# A nanobody against a GIY-YIG domain, one step at a time

A tryptophan sits on a strand of the target, between a methionine and a histidine, with loops and helices nearby. The target is a GIY-YIG domain-containing protein from Gammaproteobacteria, possibly just one domain of it, and the binder is a nanobody. Every structure and outcome here is computed, with no laboratory measurement behind it.

Target: MYLIRTRLNTLYAGVTTDVDRRFKEHASNSKKGARYLRGKGPLALMWHQAIGDKREAMSIEYKIKQIDRKKKLSLIHGSLTLDDILAHNK

Starting nanobody: QVQLVETGGGLVQPGGSLRLSCTASGFTFRYYAMTWYRQAPGKQRELVAVIDSYGSYINYTDSVRGRFTISRDNTKNMVYLQMNSLKPEDTAVYYCNVGSSSSWGQGTQVTVSS

The two are predicted to dock like this:
Amino acid sequence: MYLIRTRLNTLYAGVTTDVDRRFKEHASNSKKGARYLRGKGPLALMWHQAIGDKREAMSIEYKIKQIDRKKKLSLIHGSLTLDDILAHNK
Amino acid sequence: QVQLVETGGGLVQPGGSLRLSCTASGFTFRYYAMTWYRQAPGKQRELVAVIDSYGSYINYTDSVRGRFTISRDNTKNMVYLQMNSLKPEDTAVYYCNVGSSSSWGQGTQVTVSS
Repeated sequence: MYLIRTRLNTLYAGVTTDVDRRFKEHASNSKKGARYLRGKGPLALMWHQAIGDKREAMSIEYKIKQIDRKKKLSLIHGSLTLDDILAHNK
Repeated sequence: QVQLVETGGGLVQPGGSLRLSCTASGFTFRYYAMTWYRQAPGKQRELVAVIDSYGSYINYTDSVRGRFTISRDNTKNMVYLQMNSLKPEDTAVYYCNVGSSSSWGQGTQVTVSS
């Protein structure tokens, strides 16, 4: 899982097996990057953590995309862990 | 593999200043935000400061805001922490990190004592 900050100070959450490659795709403004991020550079990787293999990462992607800005900032600042988020089903 | 080397710690009197340095390798440094953490004896590691890859987003824990300044040099793959007006409660081992990576350096000891 990773968090990207846009020029507009918004936080984008994503899942990938290769954070450097995926970030490069987003930053290039090409069709390989997410449409949401297009034209919103400069981009910055604010936080990342390994989740396991690709299947495990994809199984929780929708949960990761639902994380609100407050929790995203808490991950970046270290006051919340990904395990804390994944353990809560409320 | 990620490698992080912290330097610049030492013994200083209250009100003094120190400048910490972190040399980073094993990842594309200019893509990533960098963070300083600290850990005092018997306490959990806590965030001190974060800086994004461009220096346009900077945040501090409340106890150091206005006293500490985080900065970086992307040409040298280095991140810095300027610590002014040091207090005894700032005594800790200081670590730099690339987000929530599990890779940690040895840290650098900062001791603020009368």

Numbering runs sequentially along each chain, without an antibody scheme. Each step mutates the incumbent, the best design so far, and is compared with it.

## CDR1 and the other binding loops

Problem: Step 1 makes Y32R, S56T and S100G. Binder Tyr32 packs on the target's Val19, Leu45 and His48 and hydrogen-bonds to Asp20. Binder Ser56 grazes target Arg5, and Ser100 hydrogen-bonds to target Trp47 and the His48 backbone. Would the mutant hold more firmly?

Solution: No, less firmly, the prediction says, so the start remains the incumbent. No reliable pose emerges, perhaps because two contact sites change at once.

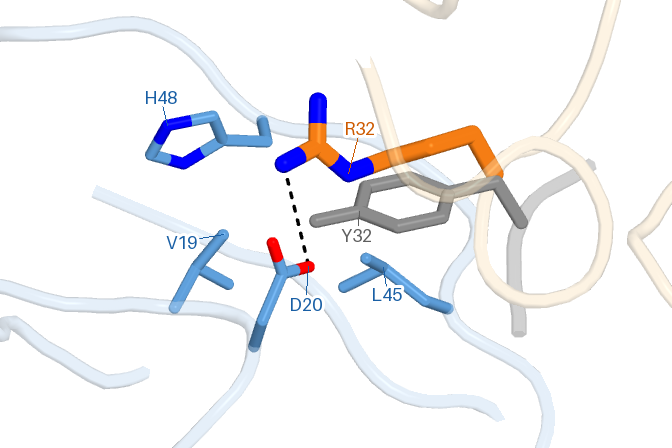
Y32R beside target Val19, Asp20, Leu45 and His48, with the old side chain gray, the new one orange and the target blue. Throughout, dashed lines are the polar contacts of just the one model drawn; the text follows the consensus of the predictions, so the two can differ.

Problem: Step 2 combines R30S, Y32R and S56T. Binder Arg30 has no lasting contact, while Tyr32 and Ser56 sit as before. Is it true that binding would be unaffected?

Solution: No, predicted binding drops, again without a dependable pose. Tyr32 has the most contacts to lose, which makes its replacement a suspect, though an unproven one.

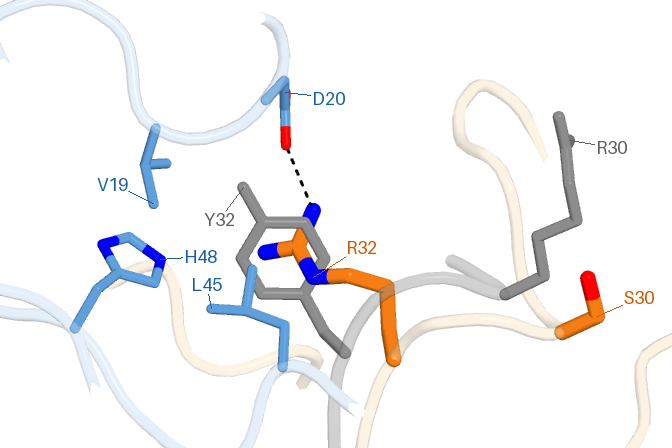
Y32R and R30S with target Val19, Asp20, Leu45 and His48.

Problem: Step 3 tries D52Q, V98K and S100W. Binder Asp52 forms a salt bridge with target Arg5, Val98 hydrogen-bonds through its backbone to target His48, and Ser100 lies against target Trp47. Does this reduce the hold?

Solution: Yes, the modelled hold is reduced and the placement uncertain. Neutral glutamine cannot keep a salt bridge, and tryptophan may be too bulky for serine's place.

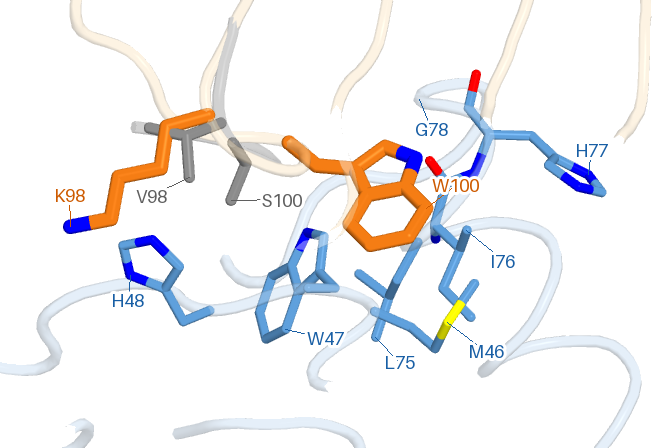
S100W and V98K, laid onto the incumbent's pose, near target Met46, Trp47 and His48.

Problem: Step 4 pairs Y31I with Y32S. Binder Tyr31 packs on target Asp20 and Phe23, and its backbone bonds to that of target Leu45, which Tyr32 also touches. Should we worry about binding?

Solution: Yes, it is predicted to worsen, with no convincing pose. Removing both rings plausibly strips away much of CDR1's packing surface.

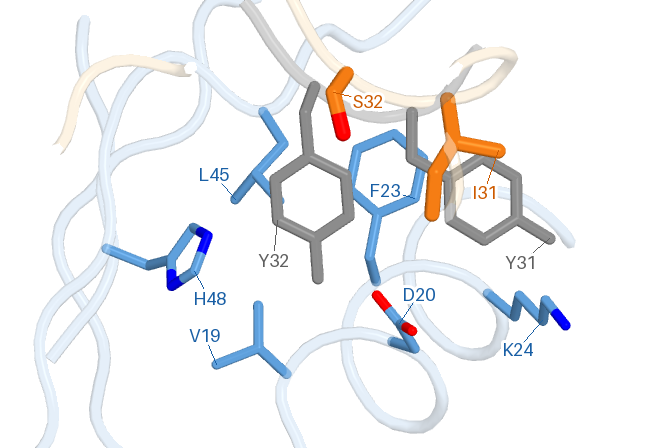
Y31I and Y32S facing target Val19, Asp20, Phe23 and Leu45.

Problem: Step 5 joins Y32R to Y54H. Binder Tyr32 reaches target Asp20, while Tyr54 rests on target Pro42 and Leu43 and hydrogen-bonds to the Leu43 backbone. Would the grip be firmer?

Solution: No, it is expected to be weaker. The binder has no trustworthy placement, so contacts cannot show which mutation is responsible.

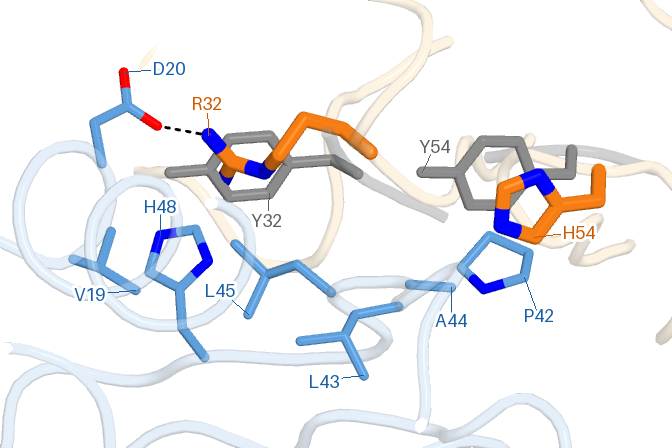
Y32R and Y54H with target Asp20, Pro42, Leu43 and Leu45.

Problem: Step 6 makes Y31K, Y54F and Y57F. These binder tyrosines lie against target Phe23, Pro42 and Met46 respectively, and Tyr57 also meets target Arg5. Would binding stay the same?

Solution: No, computed binding falls and the pose is unresolved. Lysine offers target Phe23 no ring, and phenylalanine lacks a hydroxyl for hydrogen bonding; either could matter.

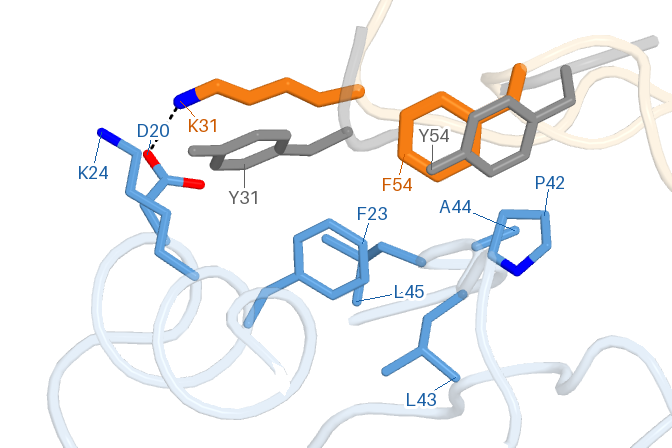
Y31K and Y54F near target Asp20, Phe23, Pro42 and Leu43.

Problem: Step 7 brings Y31W, Y32P and Y54R. Binder Tyr31 and Tyr32 surround target Asp20, and Tyr54 touches the target loop at Pro42. Does the hold suffer?

Solution: Yes, in the prediction, which settles on no clear pose. Proline may distort the binder backbone between residues 31 and 33, both of which pair with target Leu45.

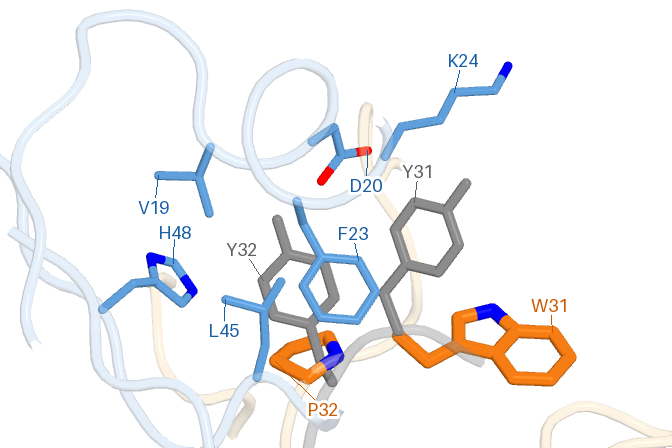
Y31W and Y32P, laid onto the incumbent's pose, by target Asp20, Phe23 and Leu45.

Problem: Step 8 uses just Y32R and S100G, replacing binder side chains that hydrogen-bond to target Asp20 and Trp47 respectively. Is there cause for concern?

Solution: Yes, predicted binding worsens, and the start is still the incumbent. The pose is unreliable, possibly because nothing compensates for the lost bonds.

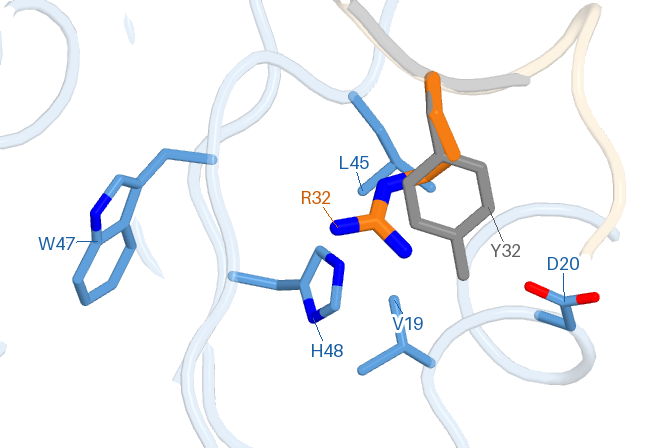
Y32R, laid onto the incumbent's pose, with target Asp20, Leu45, Trp47 and His48.

## The Trp47 strand and the Pro42 loop

Problem: Step 9 introduces N59Q, G99P and S100G. Binder Asn59 and Gly99 make no persistent contact, while Ser100 packs on and bonds to target Trp47. Would this version hold more firmly?

Solution: Yes, it is predicted to, and it becomes the incumbent. Binder Pro99 packs on target Met46, Trp47 and Ile76 and forms a backbone hydrogen bond with target His48. Gln59 only brushes target His77, and Gly100 barely meets the strand. Proline's rigid, nonpolar ring probably suits this hydrophobic patch, though the three mutations share the credit.

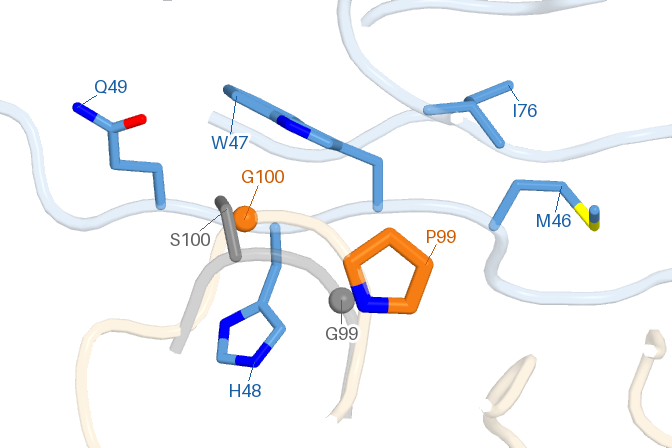
G99P and S100G against target Met46, Trp47, His48 and Ile76.

Problem: Step 10 adds S53P and Y54H. Binder Ser53 skims target Leu43 and Ala44. Tyr54 packs on target Pro42 and Ala44 and bonds to the Leu43 backbone. Is binding left unaffected?

Solution: No, modelled binding rises, and both mutations carry forward. Binder Pro53 now packs on target Ala44, while His54 keeps the Pro42 contact and the Leu43 bond. Proline may steady CDR2 while the smaller ring preserves what tyrosine offered.

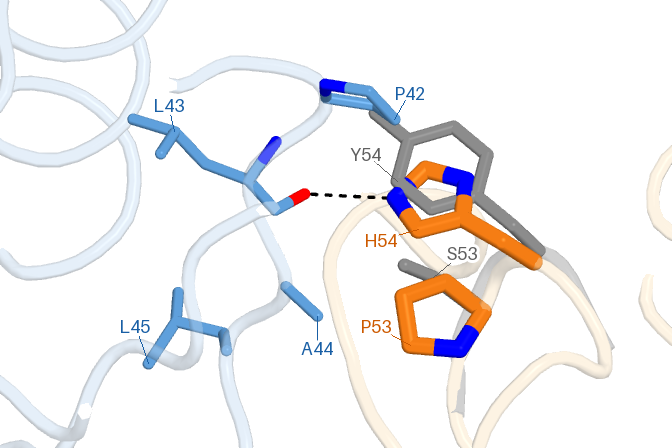
Y54H and S53P beside target Pro42, Leu43 and Ala44.

Problem: Step 11 tests Y31E, P53I and G100P. Binder Tyr31 lies on target Asp20 and Phe23, Pro53 on target Ala44, and Gly100 lightly against target Trp47. Does this loosen the hold?

Solution: Yes, the computed hold is far weaker, so the incumbent stays. No credible pose remains. Glutamate could repel target Asp20, and exchanging prolines may reshape two loops.

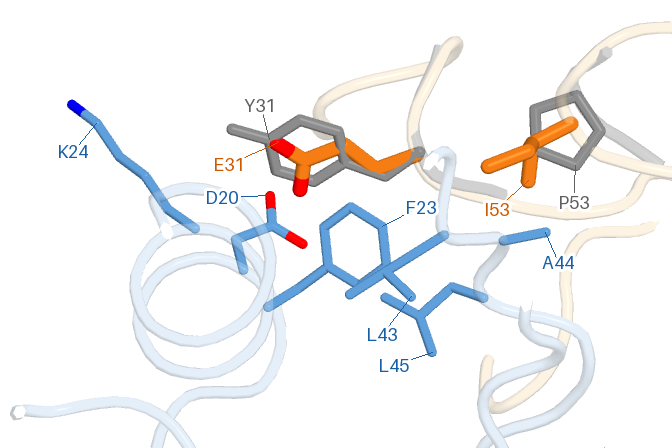
Y31E and P53I, laid onto the incumbent's pose, near target Asp20, Phe23 and Ala44.

Problem: Step 12 makes T28S and P99L. Binder Thr28 hydrogen-bonds to target Asp20 through side chain and backbone, and Pro99 sits against target Met46, Trp47 and Ile76. Should we fear for binding?

Solution: Yes, it is predicted to worsen greatly, and the pose becomes uncertain. Serine keeps a hydroxyl, so suspicion leans toward leucine, which is nonpolar but lacks proline's shape and rigidity.

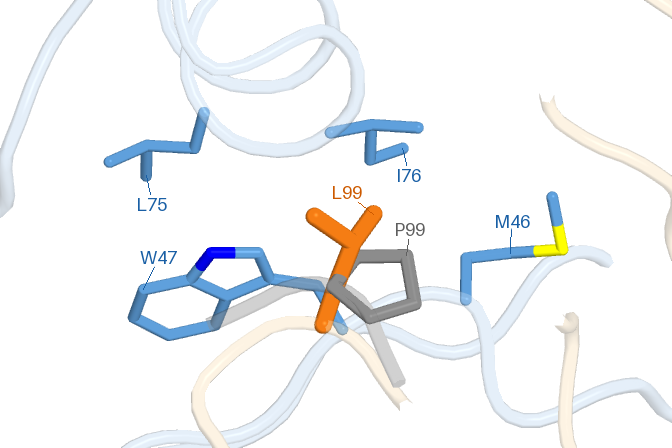
P99L with target Met46, Trp47, Leu75 and Ile76.

## Around Asp20 and Arg5

Problem: Step 13 combines Y32R, G55N and S56T. Binder Tyr32 packs on target Val19, Asp20, Leu45 and His48 and bonds to Asp20. Gly55 has no regular partner, and Ser56 hydrogen-bonds to target Arg5. Would the hold be firmer?

Solution: Yes, the predicted hold is firmer, making this the incumbent. Binder Thr56 bonds to target Arg5 through both backbone and side chain, while Asn55 finds no partner. Arg32 packs only on target Leu45. Binder Tyr31 gains a bond to target Asp20 as Thr28 loses its own.

Y32R and S56T appeared together in steps 1 and 2, so their effect seems to depend on their surroundings. Perhaps the contacts gained since then make Tyr32 dispensable.

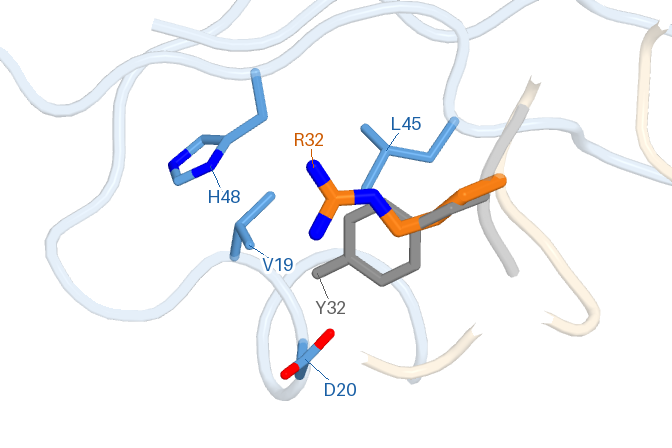
Y32R among target Val19, Asp20, Leu45 and His48.

Problem: Step 14 tries P53L, P99S and G100S. Binder Pro53 touches target Ala44, Pro99 packs around target Trp47, and Gly100 grazes the same strand. Would binding be unchanged?

Solution: No, expected binding drops sharply, with no dependable pose, and the incumbent stands. Losing both prolines probably loosens two loops and sacrifices their close packing.

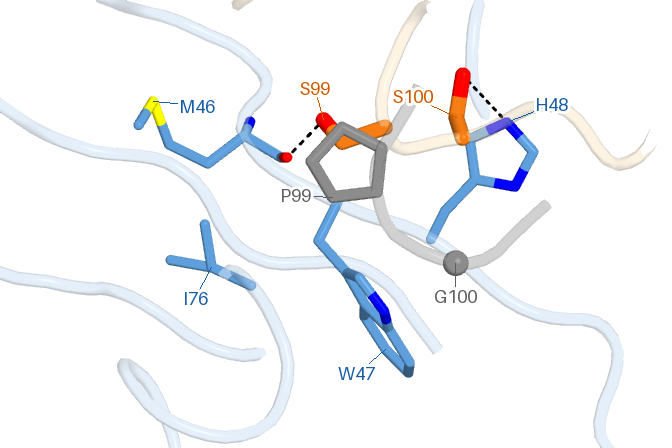
P99S and G100S near target Met46, Trp47, His48 and Ile76.

Problem: Step 15 pairs H54M with T56Y. Binder His54 packs on target Pro42 and bonds to the Leu43 backbone, and Thr56 bonds to target Arg5. Does this reduce the hold?

Solution: Yes, the modelled hold is reduced. Binder Met54 packs on target Pro42 and Ala44, and Tyr56 on target Arg5, but the hydrogen bonds are gone. Packing alone seems a poor substitute for these polar contacts.

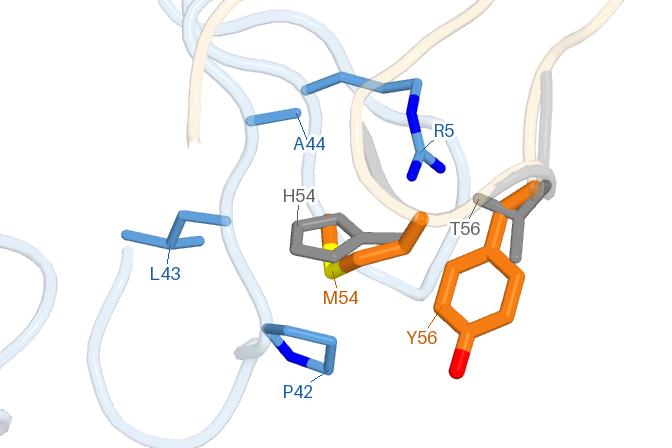
H54M and T56Y with target Arg5, Pro42, Leu43 and Ala44.

Problem: Step 16 restores two tyrosines through R32Y and H54Y. Binder Arg32 touches target Leu45, and His54 engages target Pro42 and Leu43. Need we worry?

Solution: Yes, binding is predicted to worsen. Both tyrosines make broader contacts, and binder Thr28 regains a bond to target Asp20 while Tyr31 loses its own. That exchange might matter, but the contacts do not clearly explain the decline.

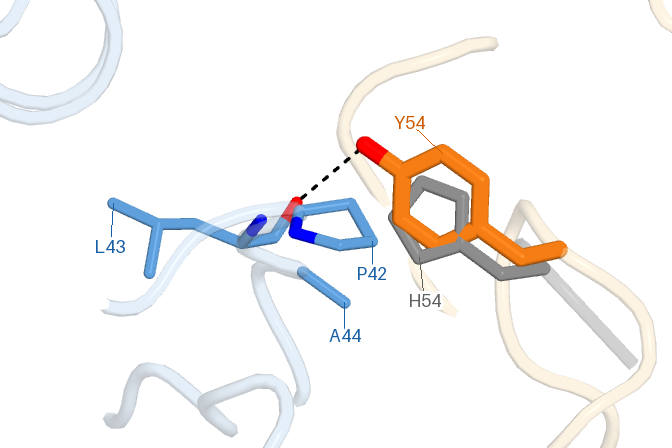
H54Y beside target Pro42, Leu43 and Ala44.

Problem: Step 17 makes D52Y, T56N and Y57F. Binder Asp52 salt-bridges target Arg5, and Thr56 hydrogen-bonds to it. Tyr57 packs on target Arg5, Met46 and Leu73 and bonds to His77. Would the binder grip harder?

Solution: No, the computed grip is much weaker and the placement unreliable. All three mutations disturb the partners of target Arg5, and losing the negative charge is a likely cost.

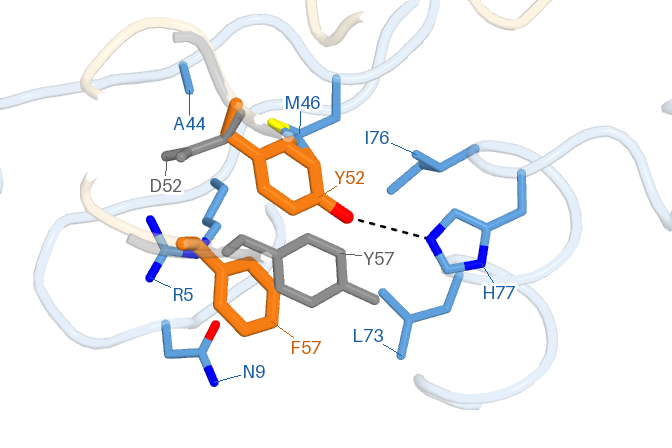
Y57F and D52Y near target Arg5, Met46, Leu73 and His77.

Problem: Step 18 brings R32T, H54V and T56E. Binder Arg32 rests on target Leu45, His54 bonds to the target's Leu43 backbone, and Thr56 to target Arg5. Is binding unaffected?

Solution: No, predicted binding falls steeply. Binder Thr32 scarcely reaches target Leu45, and Val54 loses regular contact, probably because both are short. Glu56 only grazes target Arg5, so an opposite charge does not guarantee a salt bridge.

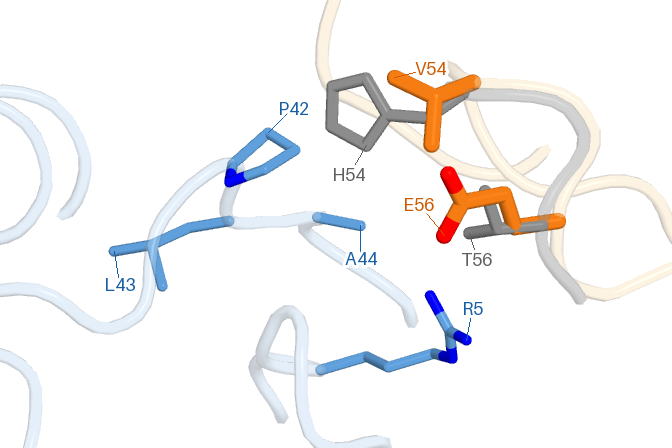
H54V and T56E with target Arg5, Pro42, Leu43 and Ala44.

Problem: Step 19 combines R32Y and Y57F. Binder Arg32 packs on target Leu45, and Tyr57 spans target Arg5, Met46 and Leu73 while bonding to His77. Does the hold weaken?

Solution: Yes, it is predicted to, so the incumbent stays. Binder Phe57 loses target Leu73 and the His77 bond, although Gln59 now bonds to His77. Tyr32 recovers its contacts, and target Asp20 again switches from binder Tyr31 to Thr28. Either that switch or the missing hydroxyl could be responsible.

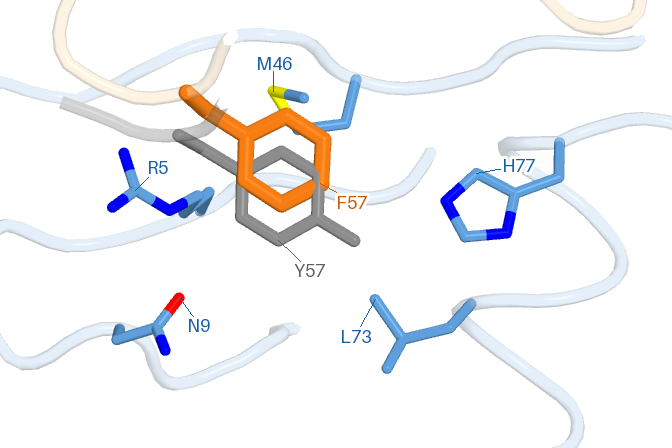
Y57F among target Arg5, Met46, Leu73 and His77.

## The whole interface

The best design comes from step 13 and carries Y32R, S53P, Y54H, G55N, S56T, N59Q, G99P and S100G. Its predicted binding is far better than the start's, and its interface is modelled with confidence.

Final nanobody: QVQLVETGGGLVQPGGSLRLSCTASGFTFRYRAMTWYRQAPGKQRELVAVIDPHNTYIQYTDSVRGRFTISRDNTKNMVYLQMNSLKPEDTAVYYCNVPGSSSWGQGTQVTVSS

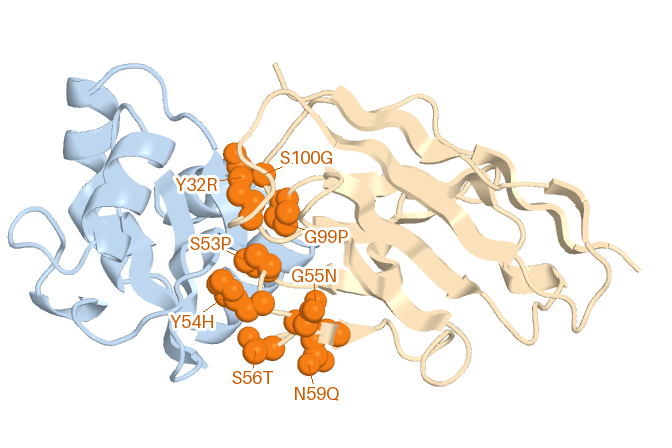
The final complex, with the target pale blue, the binder pale orange and side chains that differ from the start as orange spheres.

Because mutations always came in groups, each preference is an inference. The predictions favor backbone pairing along the target strand, from binder Tyr31 and Ala33 to Leu45 and from Pro99 to His48. They favor compact, rigid prolines at binder position 99, against target Met46, Trp47 and Ile76, and at 53, against target Ala44.

Target Arg5 appears best served by an aspartate at binder position 52 and a small hydroxyl-bearing residue at 56. Position 54 suits a hydrogen-bonding ring such as histidine. Tyrosines are favored at 31, for target Asp20 and Phe23, and at 57, for target Leu73 and His77. Arginine at 32 is favored only alongside the other retained changes.

The predictions discourage replacing either proline, Tyr31 or Asp52 on the binder, and trading the hydrogen bonds at 54 and 56 for packing alone.